# Side-chain replacements in a minibinder against a transglutaminase-like protein

The target was a transglutaminase-like domain-containing protein from Gammaproteobacteria: MSVWHDALEIGLLPLEETGLYCDGMTYVISHLLRKGGIPHRSYIGYVKDEKHGDLVVPHCWVKLEGDGDWVIDLRLRTWLGDDDEVPHGVFQLAGWSRFTYRGQSMAGIDLDEEAVEAMTDGKLSHVKVHR

The starting design was a 79-residue minibinder: SHLEELEKYKEEHFGNAPDHDLGARRQMKKFVQLLKEASGDNKEFIKKLEDKLMELFDAGKTYSEIADELIELYKEFEN

Modelled complex:
Amino acid sequence: MSVWHDALEIGLLPLEETGLYCDGMTYVISHLLRKGGIPHRSYIGYVKDEKHGDLVVPHCWVKLEGDGDWVIDLRLRTWLGDDDEVPHGVFQLAGWSRFTYRGQSMAGIDLDEEAVEAMTDGKLSHVKVHR
Amino acid sequence: SHLEELEKYKEEHFGNAPDHDLGARRQMKKFVQLLKEASGDNKEFIKKLEDKLMELFDAGKTYSEIADELIELYKEFEN
Repeated sequence: MSVWHDALEIGLLPLEETGLYCDGMTYVISHLLRKGGIPHRSYIGYVKDEKHGDLVVPHCWVKLEGDGDWVIDLRLRTWLGDDDEVPHGVFQLAGWSRFTYRGQSMAGIDLDEEAVEAMTDGKLSHVKVHR
Repeated sequence: SHLEELEKYKEEHFGNAPDHDLGARRQMKKFVQLLKEASGDNKEFIKKLEDKLMELFDAGKTYSEIADELIELYKEFEN
């Protein structure tokens, strides 16, 4: 766990207070990362809980480019429960072997600030993303 | 019938909808839920549905292609 990834998670957590589903959440996070100059890709696919056999489909998430296999997902617990064993926030997939994330890159959507502000219901000022 | 409702939903939301539409994922999630409800929450059908969804997403299918295949799966269940 790095200080930078912890700070990123803390900065993004206010997005939990929005009404966004995983797709809108993914677009907003991608917008913020792009604005911050942080390389990433957005994904759509599914998440399998290999222990309980549960499937979340379709599901969207963000994956940071570079080392460490870092995923950003703020909406998996909506489907699998508010449980410390379910991944949430900014995390490395290697630490969550119980869960299989499979997906394809989403086509990018070029959101402007007005759209993002509307999608986040005025809560964007509480979110901080720094390189 | 359930099938007619599912066919209408597919035509409305996946026939010409681009994959990059913000709402398309949400509509697919709703469609999956409608299929489960149409089956009466049949556990064997839901298992087949989930297996098919994993297969189709792994194959990189479009939402239109996925919806077509899921309709066919439901037809087999109905019969």

The modelled site combined strands, loops and helices of the target. Its Ile44, Tyr46, Leu55, Val57 and Pro58 formed a largely nonpolar surface, accompanied by the charged or polar groups of Asp23, Lys48, Arg102 and Gln104.

The starting binder met this site mainly through two helices. Helix 2 brought Arg25, Met28 and Lys29 against target Pro58, with Arg25 also reaching target Asp23. Helix 3 presented Glu50, Met54, Phe57 and Asp58 to the region around target Tyr46 and Leu55.

All structures and binding changes here were computed, not measured, and reflect how a structure prediction model rated each interface. Each mutant was made from, and compared with, the best design up to that point, called the parent sequence. All replacements were in the binder.

## 1. p.Ala24Ser

The replacement p.Ala24Ser left predicted binding about the same. Neither alanine nor serine made a lasting contact with the target from this helix 2 position, so the added hydroxyl apparently had little to offer or disturb. The parent sequence kept alanine.

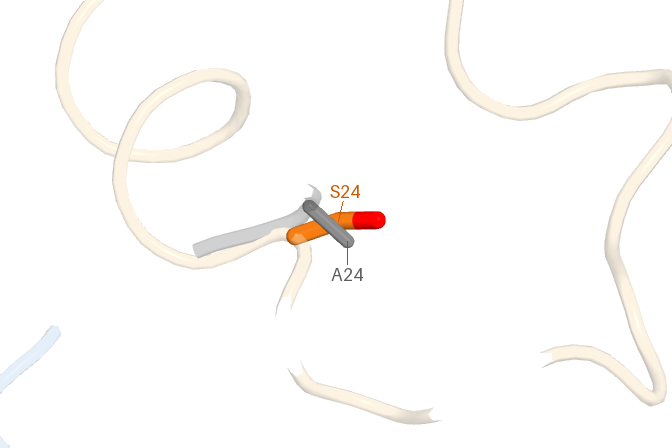
The p.Ala24Ser site, with the old side chain in gray and the new one in orange; target residues, blue in close-ups, were too distant to be drawn here. Only one of the repeated predictions is pictured each time, with dashes for its possible hydrogen bonds; the text goes by what most predictions agree on, which may be fewer bonds.

## 2. p.Asp58Leu

The calculation disfavored p.Asp58Leu. In helix 3, Asp58 had rested against target Tyr46, hydrogen-bonded to it and formed a salt bridge with target Arg102. The leucine mutant could not be placed reliably on the target. Leucine has neither a charge nor a side-chain hydrogen-bond acceptor, which probably accounted for the result, and aspartate was retained.

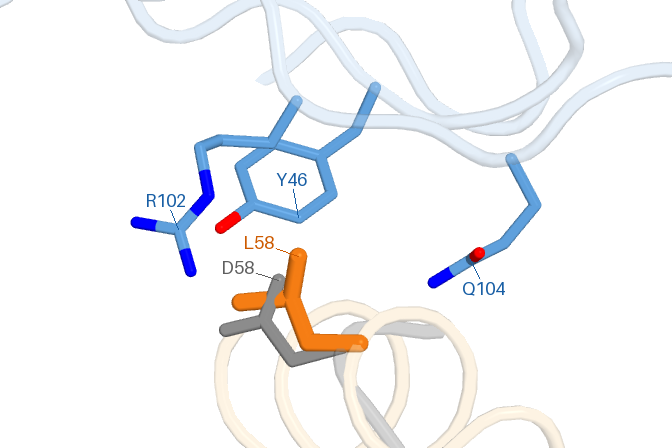
The p.Asp58Leu mutant laid onto the parent's pose, beside target Tyr46, Arg102 and Gln104.

## 3. p.Met28Tyr

The p.Met28Tyr mutant was expected to be a weaker binder. Met28, in helix 2, had lain against target Pro58, whereas the tyrosine version had no dependable binding arrangement. Aromatic rings often pair well with proline, but this spot may have needed the slimmer, more adaptable methionine. The replacement was dropped.

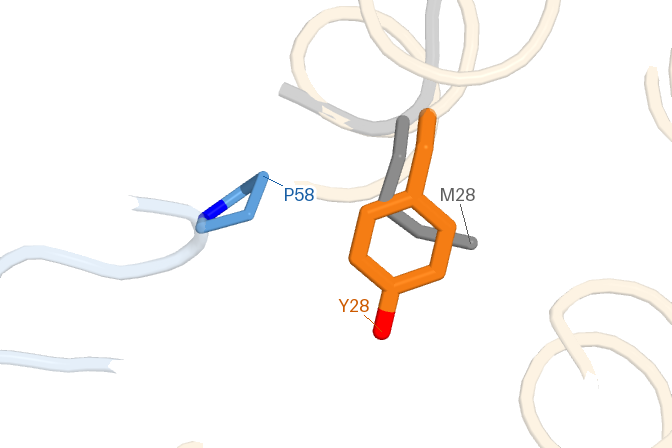
The p.Met28Tyr replacement next to target Pro58.

## 4. p.Asp58Pro

With p.Asp58Pro, the modelled interface deteriorated. Proline could not reproduce the aspartate's hydrogen bond to target Tyr46 or its charge pairing with target Arg102, and the binder's placement became uncertain. Lacking a backbone amide hydrogen, proline may also have unsettled helix 3. The parent sequence was unchanged.

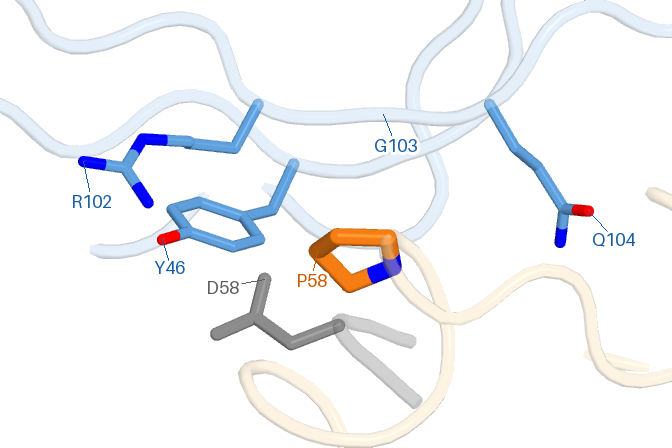
The p.Asp58Pro replacement with target Tyr46, Arg102, Gly103 and Gln104.

## 5. p.Phe57Trp

The replacement p.Phe57Trp was disfavored by the calculation. From helix 3, Phe57 had covered target Gly45, Tyr46, Val57 and Pro58, a patch where the glycine's lack of a side chain can let a flat ring approach closely. No trustworthy complex emerged with tryptophan, whose larger ring system may have fitted that space poorly. Phenylalanine stayed.

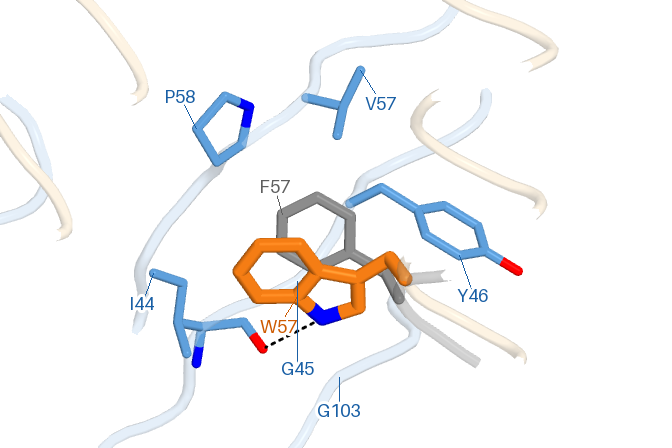
The p.Phe57Trp replacement among target Ile44, Gly45, Tyr46, Val57 and Pro58.

## 6. p.Gly60Tyr

Weaker binding was predicted for p.Gly60Tyr. Gly60, in the loop after helix 3, had only grazed target Gln104, yet the model could not position the tyrosine mutant with confidence. So faint a contact did not explain the result. The loop may have needed glycine's backbone freedom or lacked room for a ring, and the parent sequence kept glycine.

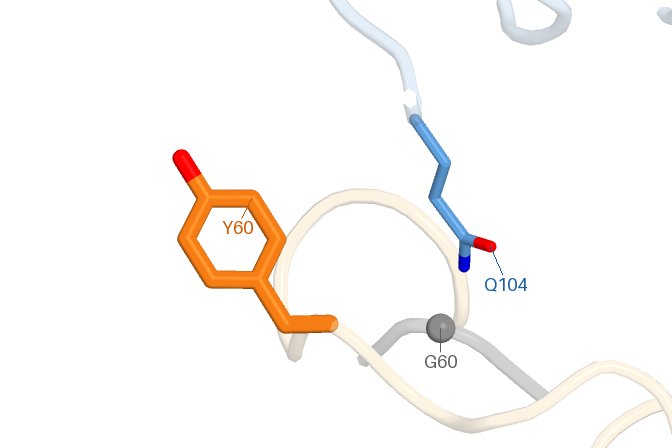
The p.Gly60Tyr replacement near target Gln104.

## 7. p.Met54Val

The modelled interface deteriorated with p.Met54Val. Met54 had extended from helix 3 to target Tyr46 and Leu55, while the mutant's binding mode was left unresolved. Valine is also nonpolar, but it is shorter, branches close to the backbone and is less suited to a helix, any of which could have mattered. It was not carried forward.

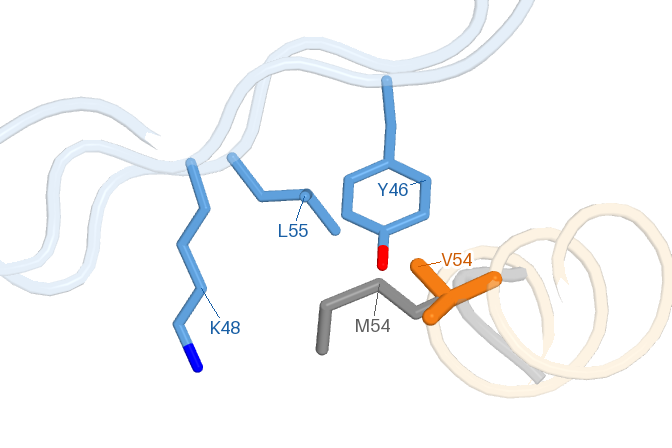
The p.Met54Val replacement with target Tyr46, Lys48 and Leu55.

## 8. p.Val32Ile

The p.Val32Ile mutant was expected to be a stronger binder. Val32, in helix 2, had made no consistent contact with the target, but isoleucine reached target Val57. Its extra carbon plausibly closed a gap between nonpolar surfaces. The gain came even though binder Arg25 lost its hydrogen bond to the backbone of target Pro58. This mutant became the parent sequence.

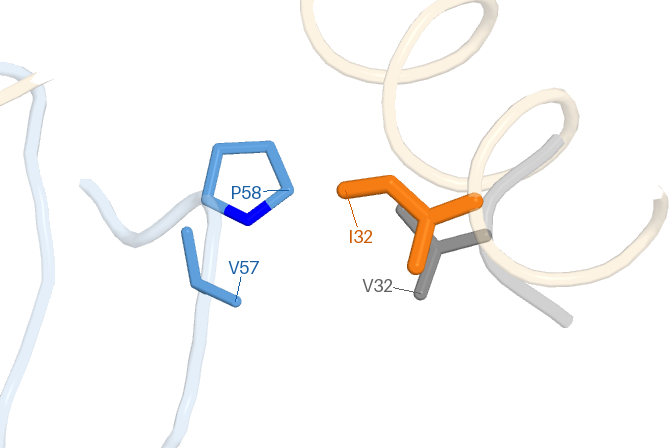
The p.Val32Ile replacement beside target Val57 and Pro58.

## 9. p.Met54Glu

The calculation disfavored p.Met54Glu. Glutamate preserved the methionine's contact with target Tyr46 and added a salt bridge to target Lys48, but no longer touched target Leu55. The new charge pair apparently did not repay the loss of nonpolar packing and the cost of drawing a carboxylate partly out of water. Methionine was retained.

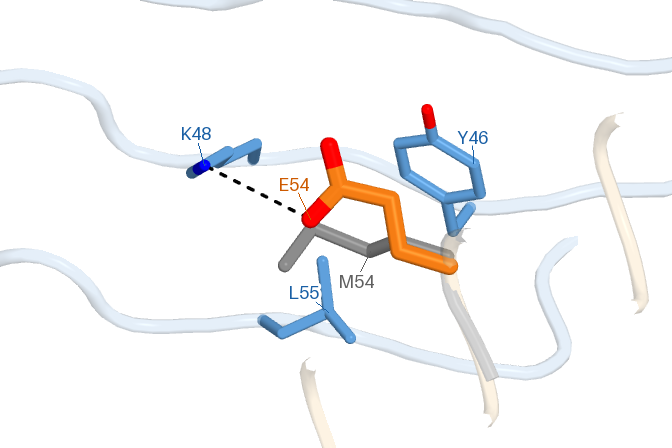
The p.Met54Glu replacement alongside target Tyr46, Lys48 and Leu55.

## 10. p.Phe57Arg

With p.Phe57Arg, the modelled interface deteriorated sharply. The ring that had covered target Gly45, Tyr46, Val57 and Pro58 gave way to a flexible, charged chain, and no reliable complex was obtained. Taken with the tryptophan mutant, this suggested that the patch called for both the nonpolar character and the size of phenylalanine. The replacement was discarded.

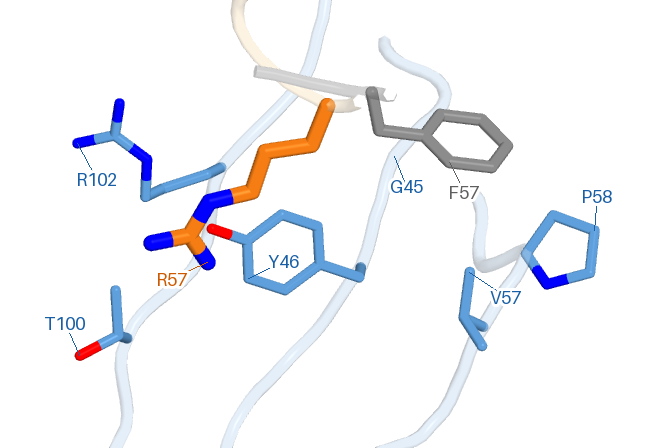
The p.Phe57Arg mutant superimposed on the parent's pose, with target Gly45, Tyr46, Val57, Pro58, Thr100 and Arg102.

## 11. p.Asp58Asn

The p.Asp58Asn mutant was expected to bind more weakly. Asn58 made a backbone hydrogen bond to target Gln104 but lacked the aspartate's interactions with target Tyr46 and Arg102. Elsewhere, binder Arg25 lost its salt bridge to target Asp23, and binder Phe57 lost contact with target Tyr46. Because asparagine is close to aspartate in shape, the result pointed to the negative charge as important. Asp58 remained.

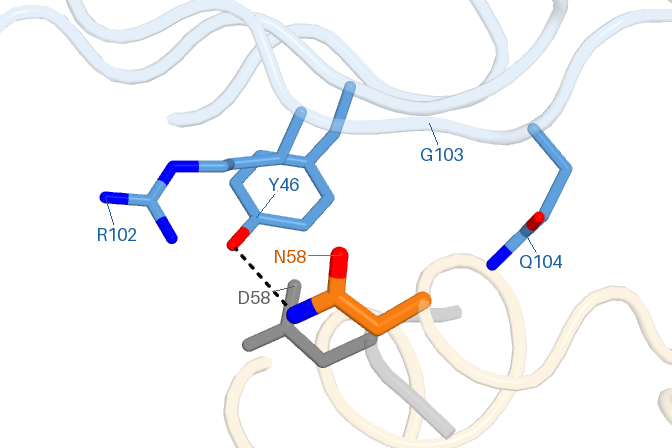
The p.Asp58Asn replacement near target Tyr46, Arg102, Gly103 and Gln104.

## 12. p.Met54Val

Repeated in the parent sequence that now carried Ile32, p.Met54Val was again disfavored by the calculation. This time valine could be seen touching target Tyr46 and Leu55, as methionine had, and binder Arg25 regained its hydrogen bond to the backbone of target Pro58. The contacts therefore did not explain the decline, although a shorter side chain may meet the same partners less snugly. The parent sequence stood.

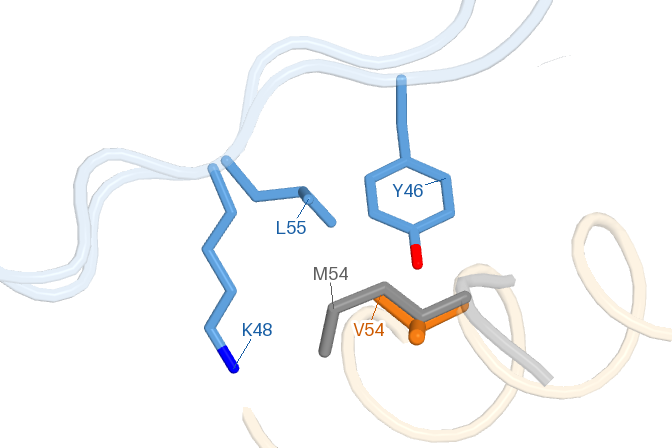
The p.Met54Val replacement shown against target Tyr46, Lys48 and Leu55.

## 13. p.Met54Phe

Much weaker binding was predicted for p.Met54Phe. Where methionine had fitted against target Tyr46 and Leu55, the rigid ring yielded no convincing placement of the binder. With valine and glutamate also disfavored, the position seemed to need a side chain that was at once long, flexible and nonpolar. Methionine was kept.

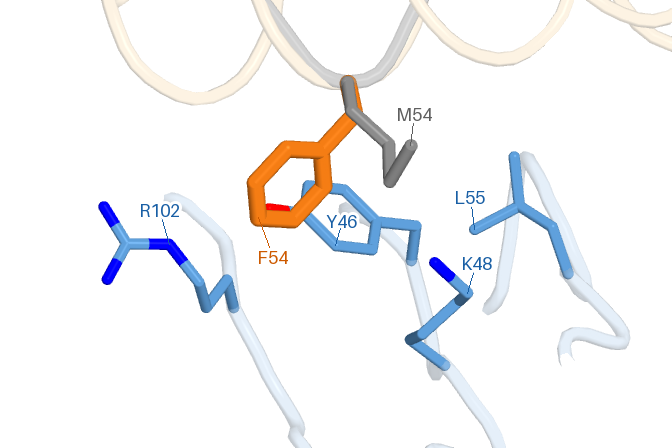
The p.Met54Phe mutant overlaid on the parent's pose, with target Tyr46, Lys48, Leu55 and Arg102.

## 14. p.Asp58Gln

The calculation strongly disfavored p.Asp58Gln. In place of the aspartate that had engaged target Tyr46 and Arg102, glutamine offered a longer, uncharged side chain, and the model settled on no clear binding mode. Leucine, proline, asparagine and glutamine all lacked the carboxylate, the likeliest common reason for their results. Aspartate stayed in the parent sequence.

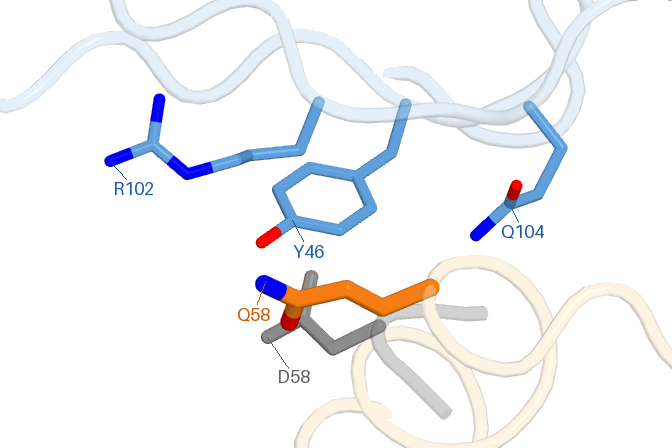
The p.Asp58Gln replacement beside target Tyr46, Arg102 and Gln104.

## 15. p.Glu50Asn

The modelled interface improved with p.Glu50Asn. Both glutamate and asparagine leaned on target Leu55 from helix 3, so the contacts gave no clear reason. A shorter, neutral side chain may simply have been easier to accommodate beside leucine. Asn50 joined Ile32 in the parent sequence.

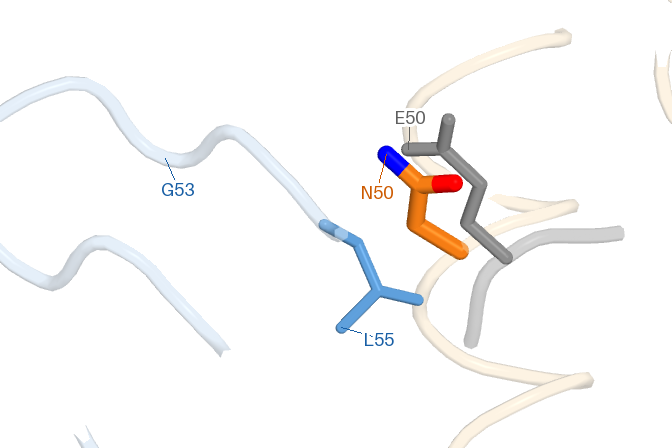
The p.Glu50Asn replacement with target Gly53 and Leu55.

## 16. p.Arg25Val

The p.Arg25Val mutant was expected to be a much stronger binder. Although well connected in the starting design, Arg25 of helix 2 merely rested against target Asp23 in the current parent sequence. Valine touched both that residue and target Pro58.

Its neighbors changed too. Binder Gly23 gained a backbone hydrogen bond to target Asp23, and binder Lys29 came against target Pro58 and hydrogen-bonded to its backbone, while binder Leu22 lost contact with target Tyr27. The compact valine probably let this part of the binder seat more closely than the long arginine had allowed. It was carried forward with Ile32 and Asn50.

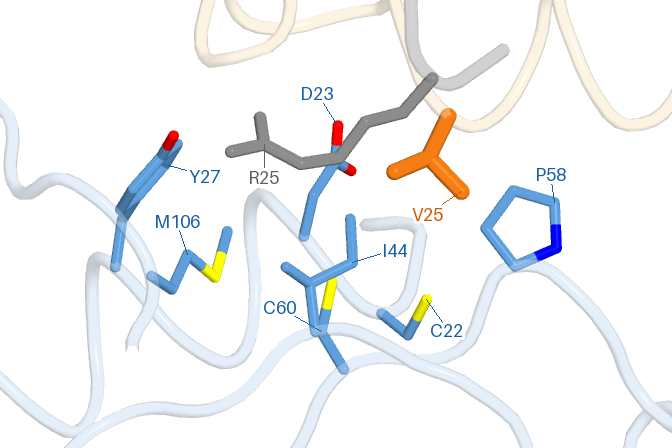
The p.Arg25Val replacement among target Cys22, Asp23, Tyr27, Ile44, Pro58 and Cys60.

## 17. p.Met28Tyr

In the updated parent sequence, p.Met28Tyr was strongly disfavored by the calculation. Tyrosine still met target Pro58, as methionine had, but binder Gly23 lost its backbone hydrogen bond to target Asp23 and binder Lys29 lost its packing against target Pro58. Binder His20 shifted from target Ala107 to Ile109, and binder Leu22 picked up target Tyr27 and Ile109.

The bulkier ring may have displaced helix 2 and the preceding loop, at a cost the new contacts did not offset. That reading also fitted the earlier tyrosine mutant at this position. Met28 was retained.

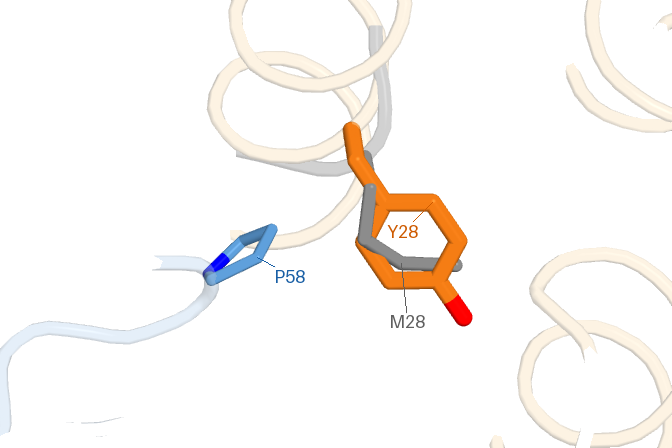
The p.Met28Tyr replacement shown with target Pro58.

## 18. p.Tyr63Leu

With p.Tyr63Leu, the modelled interface deteriorated. Tyr63, in helix 4, had only brushed target Ile44 and Pro58 in the parent sequence, and leucine made firmer contact with that isoleucine. Binder Phe57 also reached target Ile44, and binder Leu22 regained target Tyr27, but Phe57 lost its backbone hydrogen bond to target Gln104. The extra nonpolar contact may have come at the expense of helix 3's alignment. Tyrosine was kept.

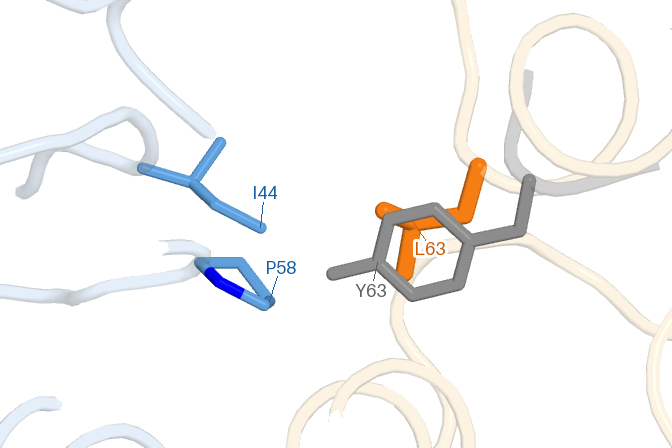
The p.Tyr63Leu replacement near target Ile44 and Pro58.

## The resulting design

The best design was mutant 16, carrying p.Val32Ile + p.Glu50Asn + p.Arg25Val. It was expected to be a much stronger binder than the starting design, and its interface was predicted with confidence.

Its sequence was: SHLEELEKYKEEHFGNAPDHDLGAVRQMKKFIQLLKEASGDNKEFIKKLNDKLMELFDAGKTYSEIADELIELYKEFEN

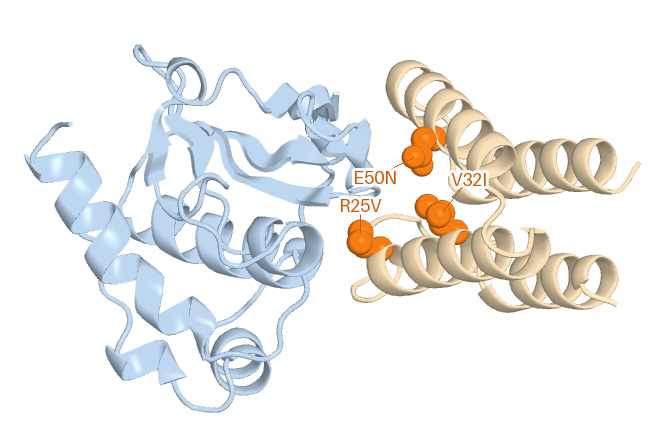
The whole final complex, with the target in pale blue, the binder in pale orange and the side chains that differ from the start as orange spheres.

## What the predictions favored against this target

On binder helix 3, the predictions favored a flexible, nonpolar methionine at 54 against target Tyr46 and Leu55, a phenylalanine at 57 over target Gly45, Tyr46, Val57 and Pro58, and a negatively charged aspartate at 58 for target Tyr46 and Arg102. At binder position 50, neutral asparagine was preferred to glutamate beside target Leu55.

On binder helix 2, they favored closely fitted nonpolar side chains: compact valine at 25 and pliable methionine at 28 against target Pro58, and isoleucine at 32 to reach target Val57. Hydrogen bonds from the backbone of binder Gly23 to target Asp23, and from binder Lys29 to the backbone of target Pro58, accompanied that fit.

The binder changes to avoid, among those modelled, were aromatic bulk at 28, 54 or 60, valine or glutamate at 54, tryptophan or arginine at 57, loss of the carboxylate at 58, and leucine at 63. An added salt bridge or nonpolar contact was not enough by itself, and the predictions appeared to depend on how well both helices sat on the target as a whole.